# Side-chain replacements in a minibinder for NrnA

The target is the bifunctional oligoribonuclease/PAP phosphatase NrnA from Bacteroidota.

Target sequence: MQTQKEMTKKEISRIKEQLDSPKKIIITTHQLPDGDAMGSSLAFYHYLLQKGHKATVISPSNYPNFLKWLPGNDNVLNYYLDKDLIIKRFDEADMMFCLDYNTPDRAKGLKELVTSFDGIKIVIDHHPDPDDFGDYMLSVVSSSSTAELIFEFITSLGDRGLINKDVAACIYTGILTDTGSFSYGSTSANAHYIAGEMIKAGADNLMIQDHIFQSNTEDRIRLLGYAISEKLKVVKDLNVAYIMLSIEDLEKFNFQQGDTEGLVNHALSINKVSLAVLMTEKTGSVKFSFRSSGKCPANLIAKEHFNGGGHRNAAGGERSGTLQDAETQFLAIILNYKDKLT

Starting binder: SGMTLAELIEIQMELARQAERDAKEGDPQEAMEEFDEKLDELFAEYRDDPELGAMLEEFDDFAPRNYYDMLRQGNPDDVDDVVLALLIFLRKHQ

The two are predicted to dock like this:
Amino acid sequence: MQTQKEMTKKEISRIKEQLDSPKKIIITTHQLPDGDAMGSSLAFYHYLLQKGHKATVISPSNYPNFLKWLPGNDNVLNYYLDKDLIIKRFDEADMMFCLDYNTPDRAKGLKELVTSFDGIKIVIDHHPDPDDFGDYMLSVVSSSSTAELIFEFITSLGDRGLINKDVAACIYTGILTDTGSFSYGSTSANAHYIAGEMIKAGADNLMIQDHIFQSNTEDRIRLLGYAISEKLKVVKDLNVAYIMLSIEDLEKFNFQQGDTEGLVNHALSINKVSLAVLMTEKTGSVKFSFRSSGKCPANLIAKEHFNGGGHRNAAGGERSGTLQDAETQFLAIILNYKDKLT
Amino acid sequence: SGMTLAELIEIQMELARQAERDAKEGDPQEAMEEFDEKLDELFAEYRDDPELGAMLEEFDDFAPRNYYDMLRQGNPDDVDDVVLALLIFLRKHQ
């Protein structure tokens, strides 16, 4: 299952020989391109232009506006907008680089064009379980990102000196996004090393950070303050705290995904609280987030009563009905857990 | 084109609801990828319409951050929060 494919010195030499004369090259990536997909693709694009190639980055779909500042973005072709030109580029290309995907299925609308491509096909990726669809494959599951592999690949070609500020900004972006600003378990010493080298080569890490990771909105801060100040309820004799947010509450603060992250833990932090719950209204139902400490089995409560589950101290669930129905049902149910709460 | 802004917004809302149902019944990542594909088709069809194109561009500025971060972090179980955010956004434009 964890099959890795690295390139031999002979394979690197053959690829280097191909790249020593001008080629028409296409670079493809997966549906819903992320910062690694676009960062690795545009990094390699800028490298190929410096080598004198005619390179084209082809995306199977649109991608987020916070990536569209990347150098070279204006030259990316989108399958849904540029289909005829994309077909022409596939017909003309000598080589294709398949970046940040492990199977042609991930390229969605490009799948048939990728699988039927007659030129040299080179795959560079870090996802597990790769299909065998390239003439040359660099597949390293332990890598933090495909952008990290692009740095290693350019270096193995002997062209590290061609990593200019545009290449560097793109590589930095891929590493930054796939490591969650160096906070995920995939982060390695090598990822940090390469990121540092990209700053040295001219990547503006502060500007990149600002484009990729927006700070808290005013609306999020006001939602959190409102929830803690106005919507928090404490059942002291049961050591329970809970917060209820209606659709109307969320609309008032322009709710975005992630805005309530961490909110229930503030309720749990109250002295003597053993169980904290966030109830969020949906159309016709209520979502539950449970956090607990000590012997309170949040996962069993969620599984047995709230159509959910999770970890012992962090679980989720959902029930039909209104927020008031959910509150009534929750308060009745938690009485059965008094020995675990106190 | 014949499509009204209200009709477009309702189509976008139904696509989001369908993605939530599909995620519950199957693979959340596949559901969100299919949702994105259908949005891209709408954008390609109507991008040049002054009113419809502007709505699609505004939604395209908003929506991917909500589901893209979910998919990037590898936690597809948050689909219902994503869909809730999308429906709230769309409702404000009705």

Every structure and outcome here comes from computation, not from laboratory measurement.

## Tyr68 to Gln

Problem: Does replacing binder Tyr68 with Gln gain or lose affinity relative to the starting design?

Solution: It loses predicted affinity. In helix 3, Tyr68 rests against target Asp34 and Phe66 and hydrogen-bonds to the backbone of target Gly35. With Gln, the binder cannot be placed reliably, which suggests that a flexible amide is a poor substitute for the ring. The starting design remains the running best.

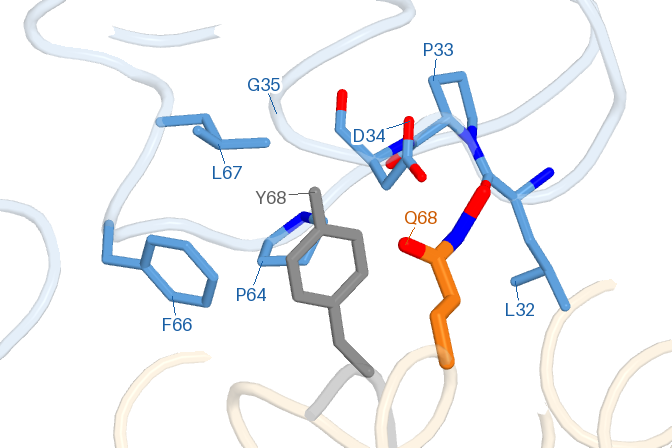
Binder Tyr68 (gray) to Gln (orange), with target Leu32, Pro33, Asp34, Gly35 and Phe66 in blue. Dashes in these pictures mark polar contacts in a single prediction; the text counts only contacts that most of the models share.

## Arg65 to Glu

Problem: With Glu in place of its Arg65, would the binder hold the target more firmly?

Solution: No, less firmly, according to the prediction. Arg65, in helix 3, lies against target Gln214, while the Glu variant has no dependable binding arrangement. Either the reversed charge or the shorter reach could be responsible. Arg65 stays.

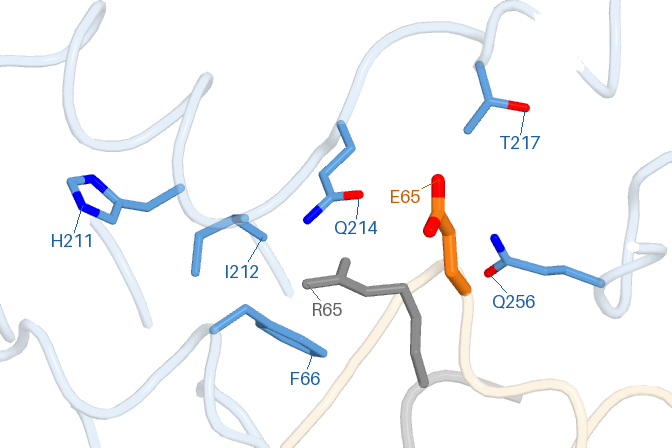
Binder Arg65 to Glu, overlaid on the earlier pose, with target Phe66, Gln214 and Gln256.

## Tyr68 to Met

Problem: Is the Tyr68 to Met variant a stronger binder?

Solution: No, it is predicted to be weaker, and its position on the target is uncertain. Met is hydrophobic but lacks both the flat ring that meets target Phe66 and a hydroxyl for hydrogen bonding. Together with the Gln result, this suggests that the site prefers tyrosine's combination of shape and polarity. Tyr68 is kept.

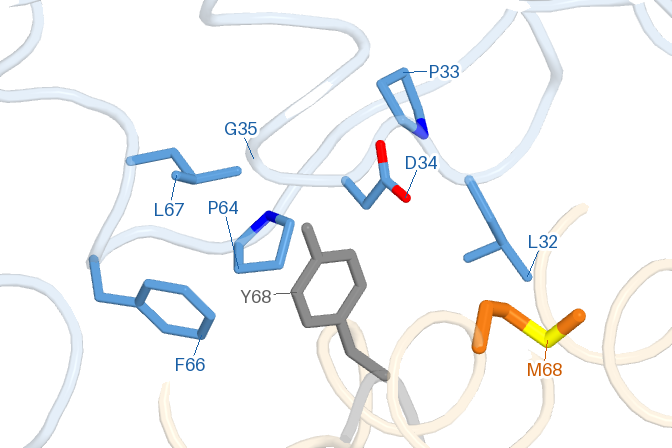
Binder Tyr68 to Met, overlaid on the earlier pose, with target Asp34, Gly35 and Phe66.

## Ala85 to Ser

Problem: Does changing binder Ala85 to Ser raise or lower affinity?

Solution: It lowers the computed affinity. Ala85, in helix 4, sits against target Phe255 and Gln256. A hydroxyl may be costly to bury beside that aromatic ring, though the variant's modelled complex is too uncertain to confirm this. Ala85 remains.

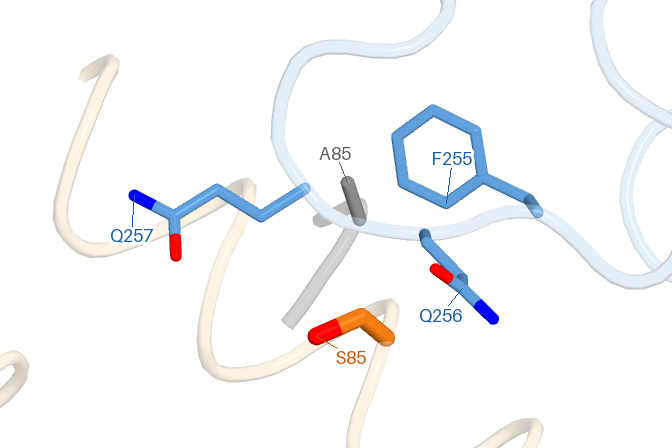
Binder Ala85 to Ser, with target Phe255, Gln256 and Gln257.

## Asp36 to Phe

Problem: Would the binder grip more tightly with its Asp36 replaced by Phe?

Solution: Yes, far more tightly in the prediction. In helix 2, Asp36 hydrogen-bonds to target Gln31 and touches target Leu32. Phe gives up the hydrogen bond but keeps the leucine contact, and a large nonpolar ring probably suits that neighbor much better than a carboxylate does.

The binder also shifts. Its Glu33 gains a salt bridge to target Lys108, and its Arg65 meets target Asn62 and hydrogen-bonds to that residue's backbone. Binder Pro64 loses touch with target Pro64, binder Tyr67 leaves target Leu32, and binder Asn66 drops its hydrogen bond to the backbone of target Gln257. This variant becomes the running best.

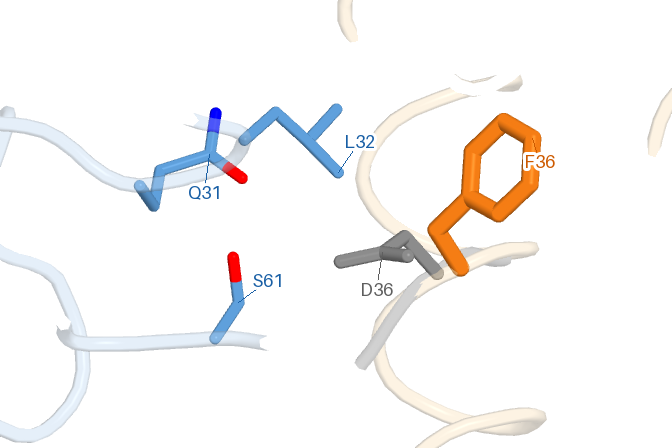
Binder Asp36 to Phe, with target Gln31, Leu32 and Ser61.

## Lys24 to Tyr

Problem: Does replacing binder Lys24 with Tyr strengthen binding?

Solution: No, the variant is expected to bind about as well. Lys24, in helix 1, lies near another positive charge, target Lys282. Tyr removes that pairing but finds no lasting partner, so the repulsion probably costs little. The replacement is not carried forward.

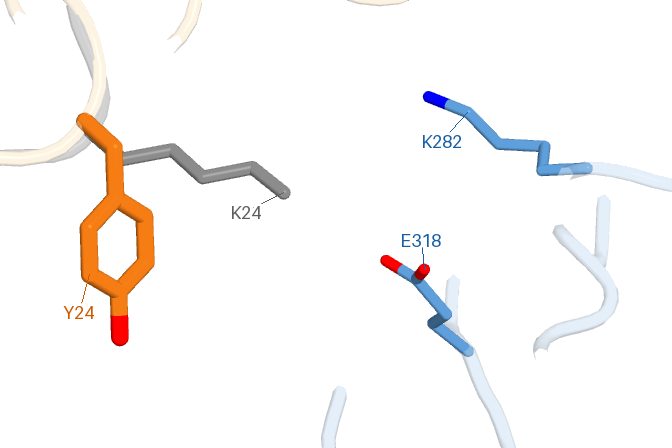
Binder Lys24 to Tyr, with target Lys282 and Glu318.

## Asp60 to Gln

Problem: Does the binder's Asp60 to Gln variant gain or lose affinity relative to the running best?

Solution: It gains predicted affinity. Asp60, in helix 3, hydrogen-bonds to target Asn62. Gln60 bonds to it through its own backbone and also rests against it, perhaps because a longer, neutral side chain fits this loop better.

As the pose adjusts, binder Arg65 moves from target Asn62 and Tyr63 to target Phe66. The contact between the two chains' Pro64 residues returns, as does the hydrogen bond from binder Asn66 to target Gln257. Gln60 joins Phe36 in the running best.

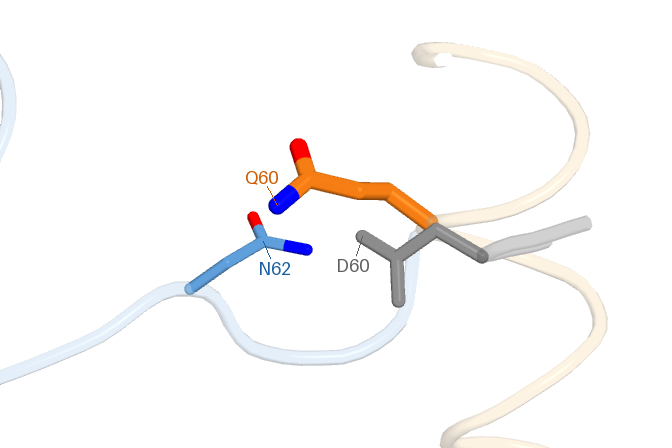
Binder Asp60 to Gln, with target Asn62.

## Ile88 to Phe

Problem: If its Ile88 became Phe, would the binder hold on more firmly?

Solution: No, the modelled hold is about as firm as before. Ile88, in helix 4, touches target Leu250, Glu251, Asn254 and Phe255. Phe trades Asn254 for target Ile247, while binder Leu84 loses target Phe255 and binder Tyr68 loses target Asp34. The patch seems to accept either hydrophobic shape, and Ile88 stays.

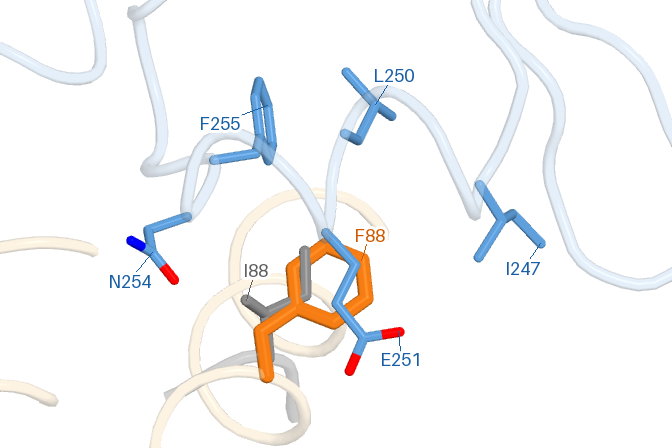
Binder Ile88 to Phe, with target Ile247, Leu250, Glu251, Asn254 and Phe255.

## Pro64 to Leu

Problem: Is the binder stronger with its Pro64 changed to Leu?

Solution: Yes, it is predicted to be stronger. The helix 3 proline touches only target Pro64, whereas Leu spans target Asn62, Tyr63 and Pro64. Broader packing is a plausible cause, and leucine is also generally more comfortable in a helix. The backbone of binder Met70 gains a hydrogen bond to target Gln257, while that of binder Gln60 loses its bond to target Asn62. The running best now includes Leu64.

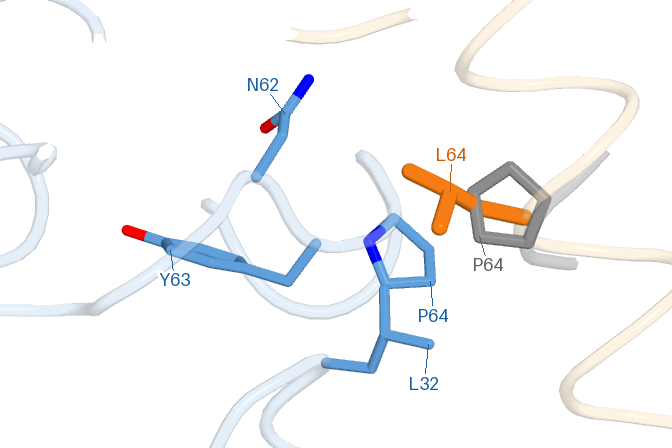
Binder Pro64 to Leu, with target Leu32, Asn62, Tyr63 and Pro64.

## Phe36 to Val

Problem: Does affinity rise or fall when binder Phe36 becomes Val?

Solution: Predicted affinity falls. Val still touches target Leu32, but binder Glu33 now leans on that leucine too and loses its salt bridges to target Arg106 and Lys108. Binder Tyr68 also parts from target Phe66. Nonpolar character alone seems insufficient here, and the ring's bulk may help position the surrounding contacts. Phe36 is retained.

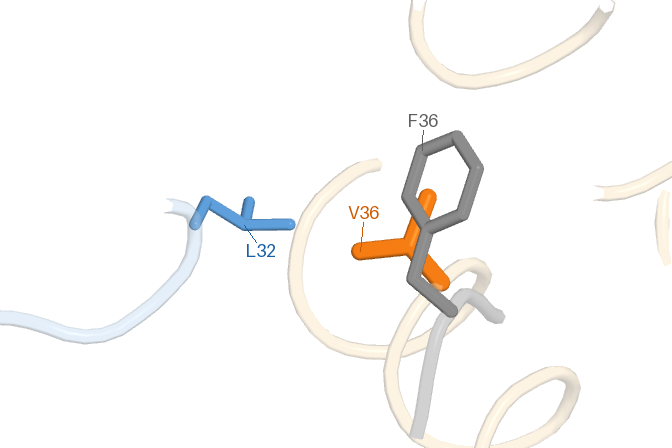
Binder Phe36 to Val, with target Leu32.

## Asp80 to Tyr

Problem: Would replacing binder Asp80 with Tyr give a firmer hold?

Solution: No, the computed hold is much the same. In the running best, this helix 4 aspartate only grazes target Lys282. Tyr settles against the lysine, while binder Glu33 loses its salt bridge to target Arg106. The added packing brings no evident net benefit, so Asp80 stays.

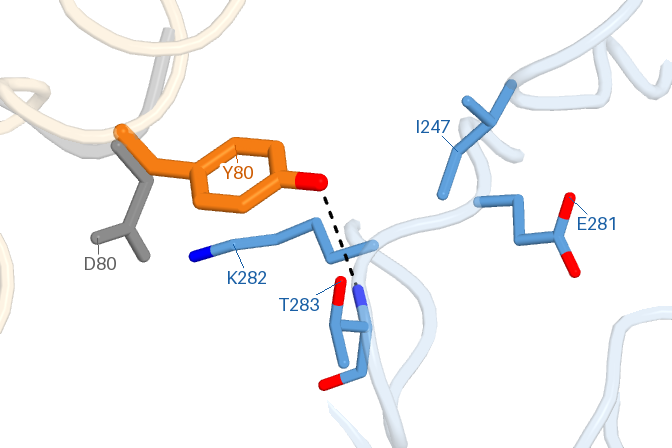
Binder Asp80 to Tyr, with target Ile247, Glu281, Lys282 and Thr283.

## Asp78 to Glu

Problem: Is the Asp78 to Glu variant a stronger binder?

Solution: No, it is predicted to bind about equally well. Binder Asp78, in helix 4, forms a salt bridge with target Lys287. The longer Glu hydrogen-bonds to target Gln257 instead, and binder Glu33 loses its bridge to target Arg106. These changes may roughly cancel, and the running best keeps Asp78.

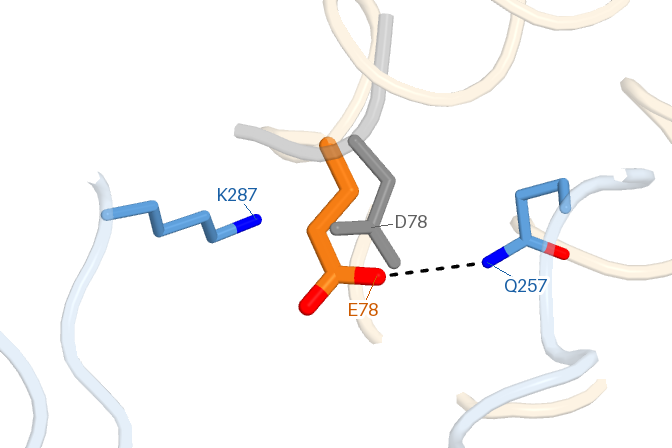
Binder Asp78 to Glu, with target Gln257 and Lys287.

## Glu41 to Tyr

Problem: Does changing binder Glu41 to Tyr gain or lose affinity?

Solution: Neither, by the prediction. Both side chains reach from helix 2 to lie against target Tyr80. The new ring picks up no further partners, which may be why it offers no advantage. Glu41 remains.

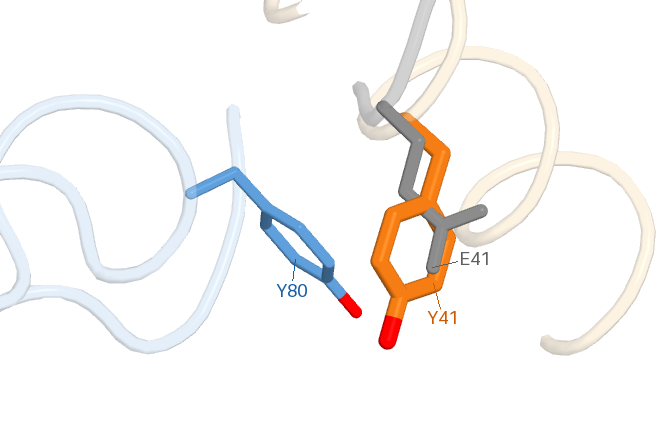
Binder Glu41 to Tyr, with target Tyr80.

## Asp40 to Trp

Problem: Would the binder attach more firmly with Trp in place of its Asp40?

Solution: No, it is expected to attach about as firmly. Asp40, in helix 2, hydrogen-bonds to the backbone of target Asn62 and touches target Tyr80. Trp loses that bond but spreads over target Gln31, Leu32, Ser61, Asn62 and Tyr80.

Binder Glu33 and Glu37 gain hydrogen bonds to target Gln31, and Glu33 also meets target Leu32. However, binder Glu33, Ala44 and Gln60 lose contacts with target Arg106, Tyr80 and Asn62, respectively. Gains and losses appear to balance, and Asp40 stays.

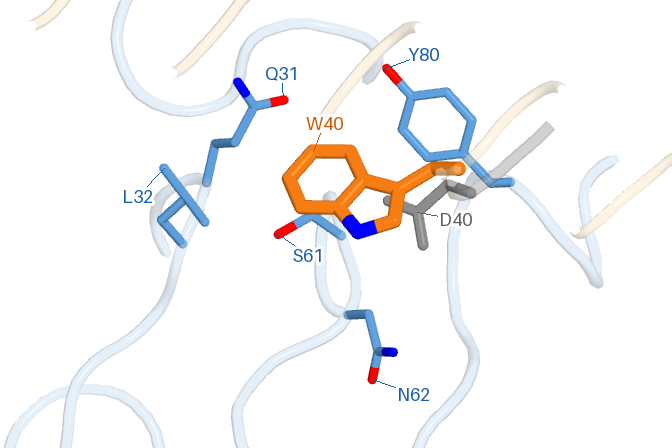
Binder Asp40 to Trp, with target Gln31, Leu32, Ser61, Asn62 and Tyr80.

## Asp40 to Tyr

Problem: Does replacing binder Asp40 with Tyr make binding stronger?

Solution: No, predicted binding is weaker. Tyr lies against target Ser61, Asn62 and Tyr80. It gives up the backbone hydrogen bond and the same surrounding contacts as Trp does, without reaching target Gln31 or Leu32. It probably pays a similar price with less compensation, so Asp40 is kept.

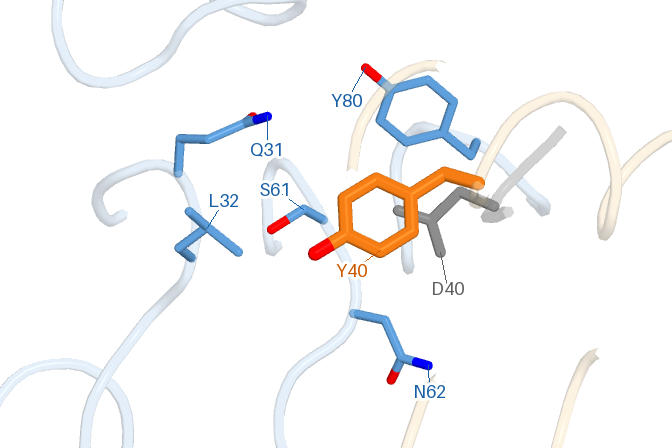
Binder Asp40 to Tyr, with target Gln31, Leu32, Ser61, Asn62 and Tyr80.

## What the predictions favor

The best design overall combines Asp36 to Phe, Asp60 to Gln and Pro64 to Leu, and is predicted to bind far better than the start, with a confidently modelled interface.

Final binder: SGMTLAELIEIQMELARQAERDAKEGDPQEAMEEFFEKLDELFAEYRDDPELGAMLEEFQDFALRNYYDMLRQGNPDDVDDVVLALLIFLRKHQ

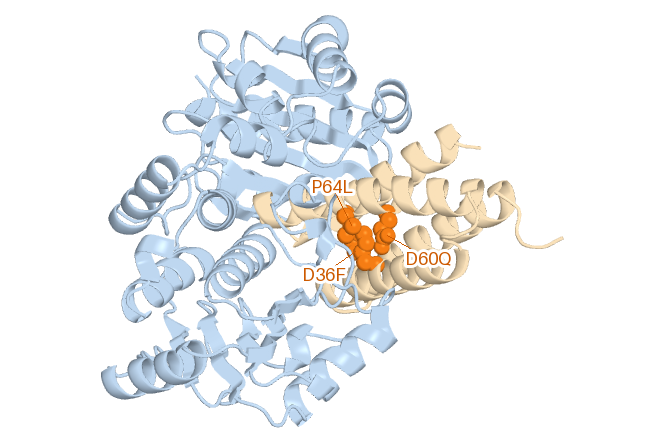
The final complex, with the target in pale blue, the binder in pale orange and binder Phe36, Gln60 and Leu64 as orange spheres.

The predictions favor a large hydrophobic side chain at binder position 36, facing target Leu32. Along the target loop from Asn62 to Pro64, they prefer neutral, polar Gln at binder position 60 and nonpolar Leu at 64. They also favor keeping the binder's aromatic Tyr68 and long, positive Arg65 beside target Phe66, its small Ala85 against target Phe255, and Asp40 bonded to the backbone of target Asn62, although Trp is tolerated there.

Salt bridges link binder Glu33 to target Arg106 and Lys108, binder Asp78 and Asp81 to target Lys287, and binder Arg91 to target Glu251, but their individual worth is not established. Aromatic replacements at binder positions 24, 41, 80 and 88 bring no clear predicted gain, so added bulk is not a general recipe. The replacements the predictions disfavor are Val for Phe36, Tyr for Asp40, Glu for Arg65, Gln or Met for Tyr68, and Ser for Ala85.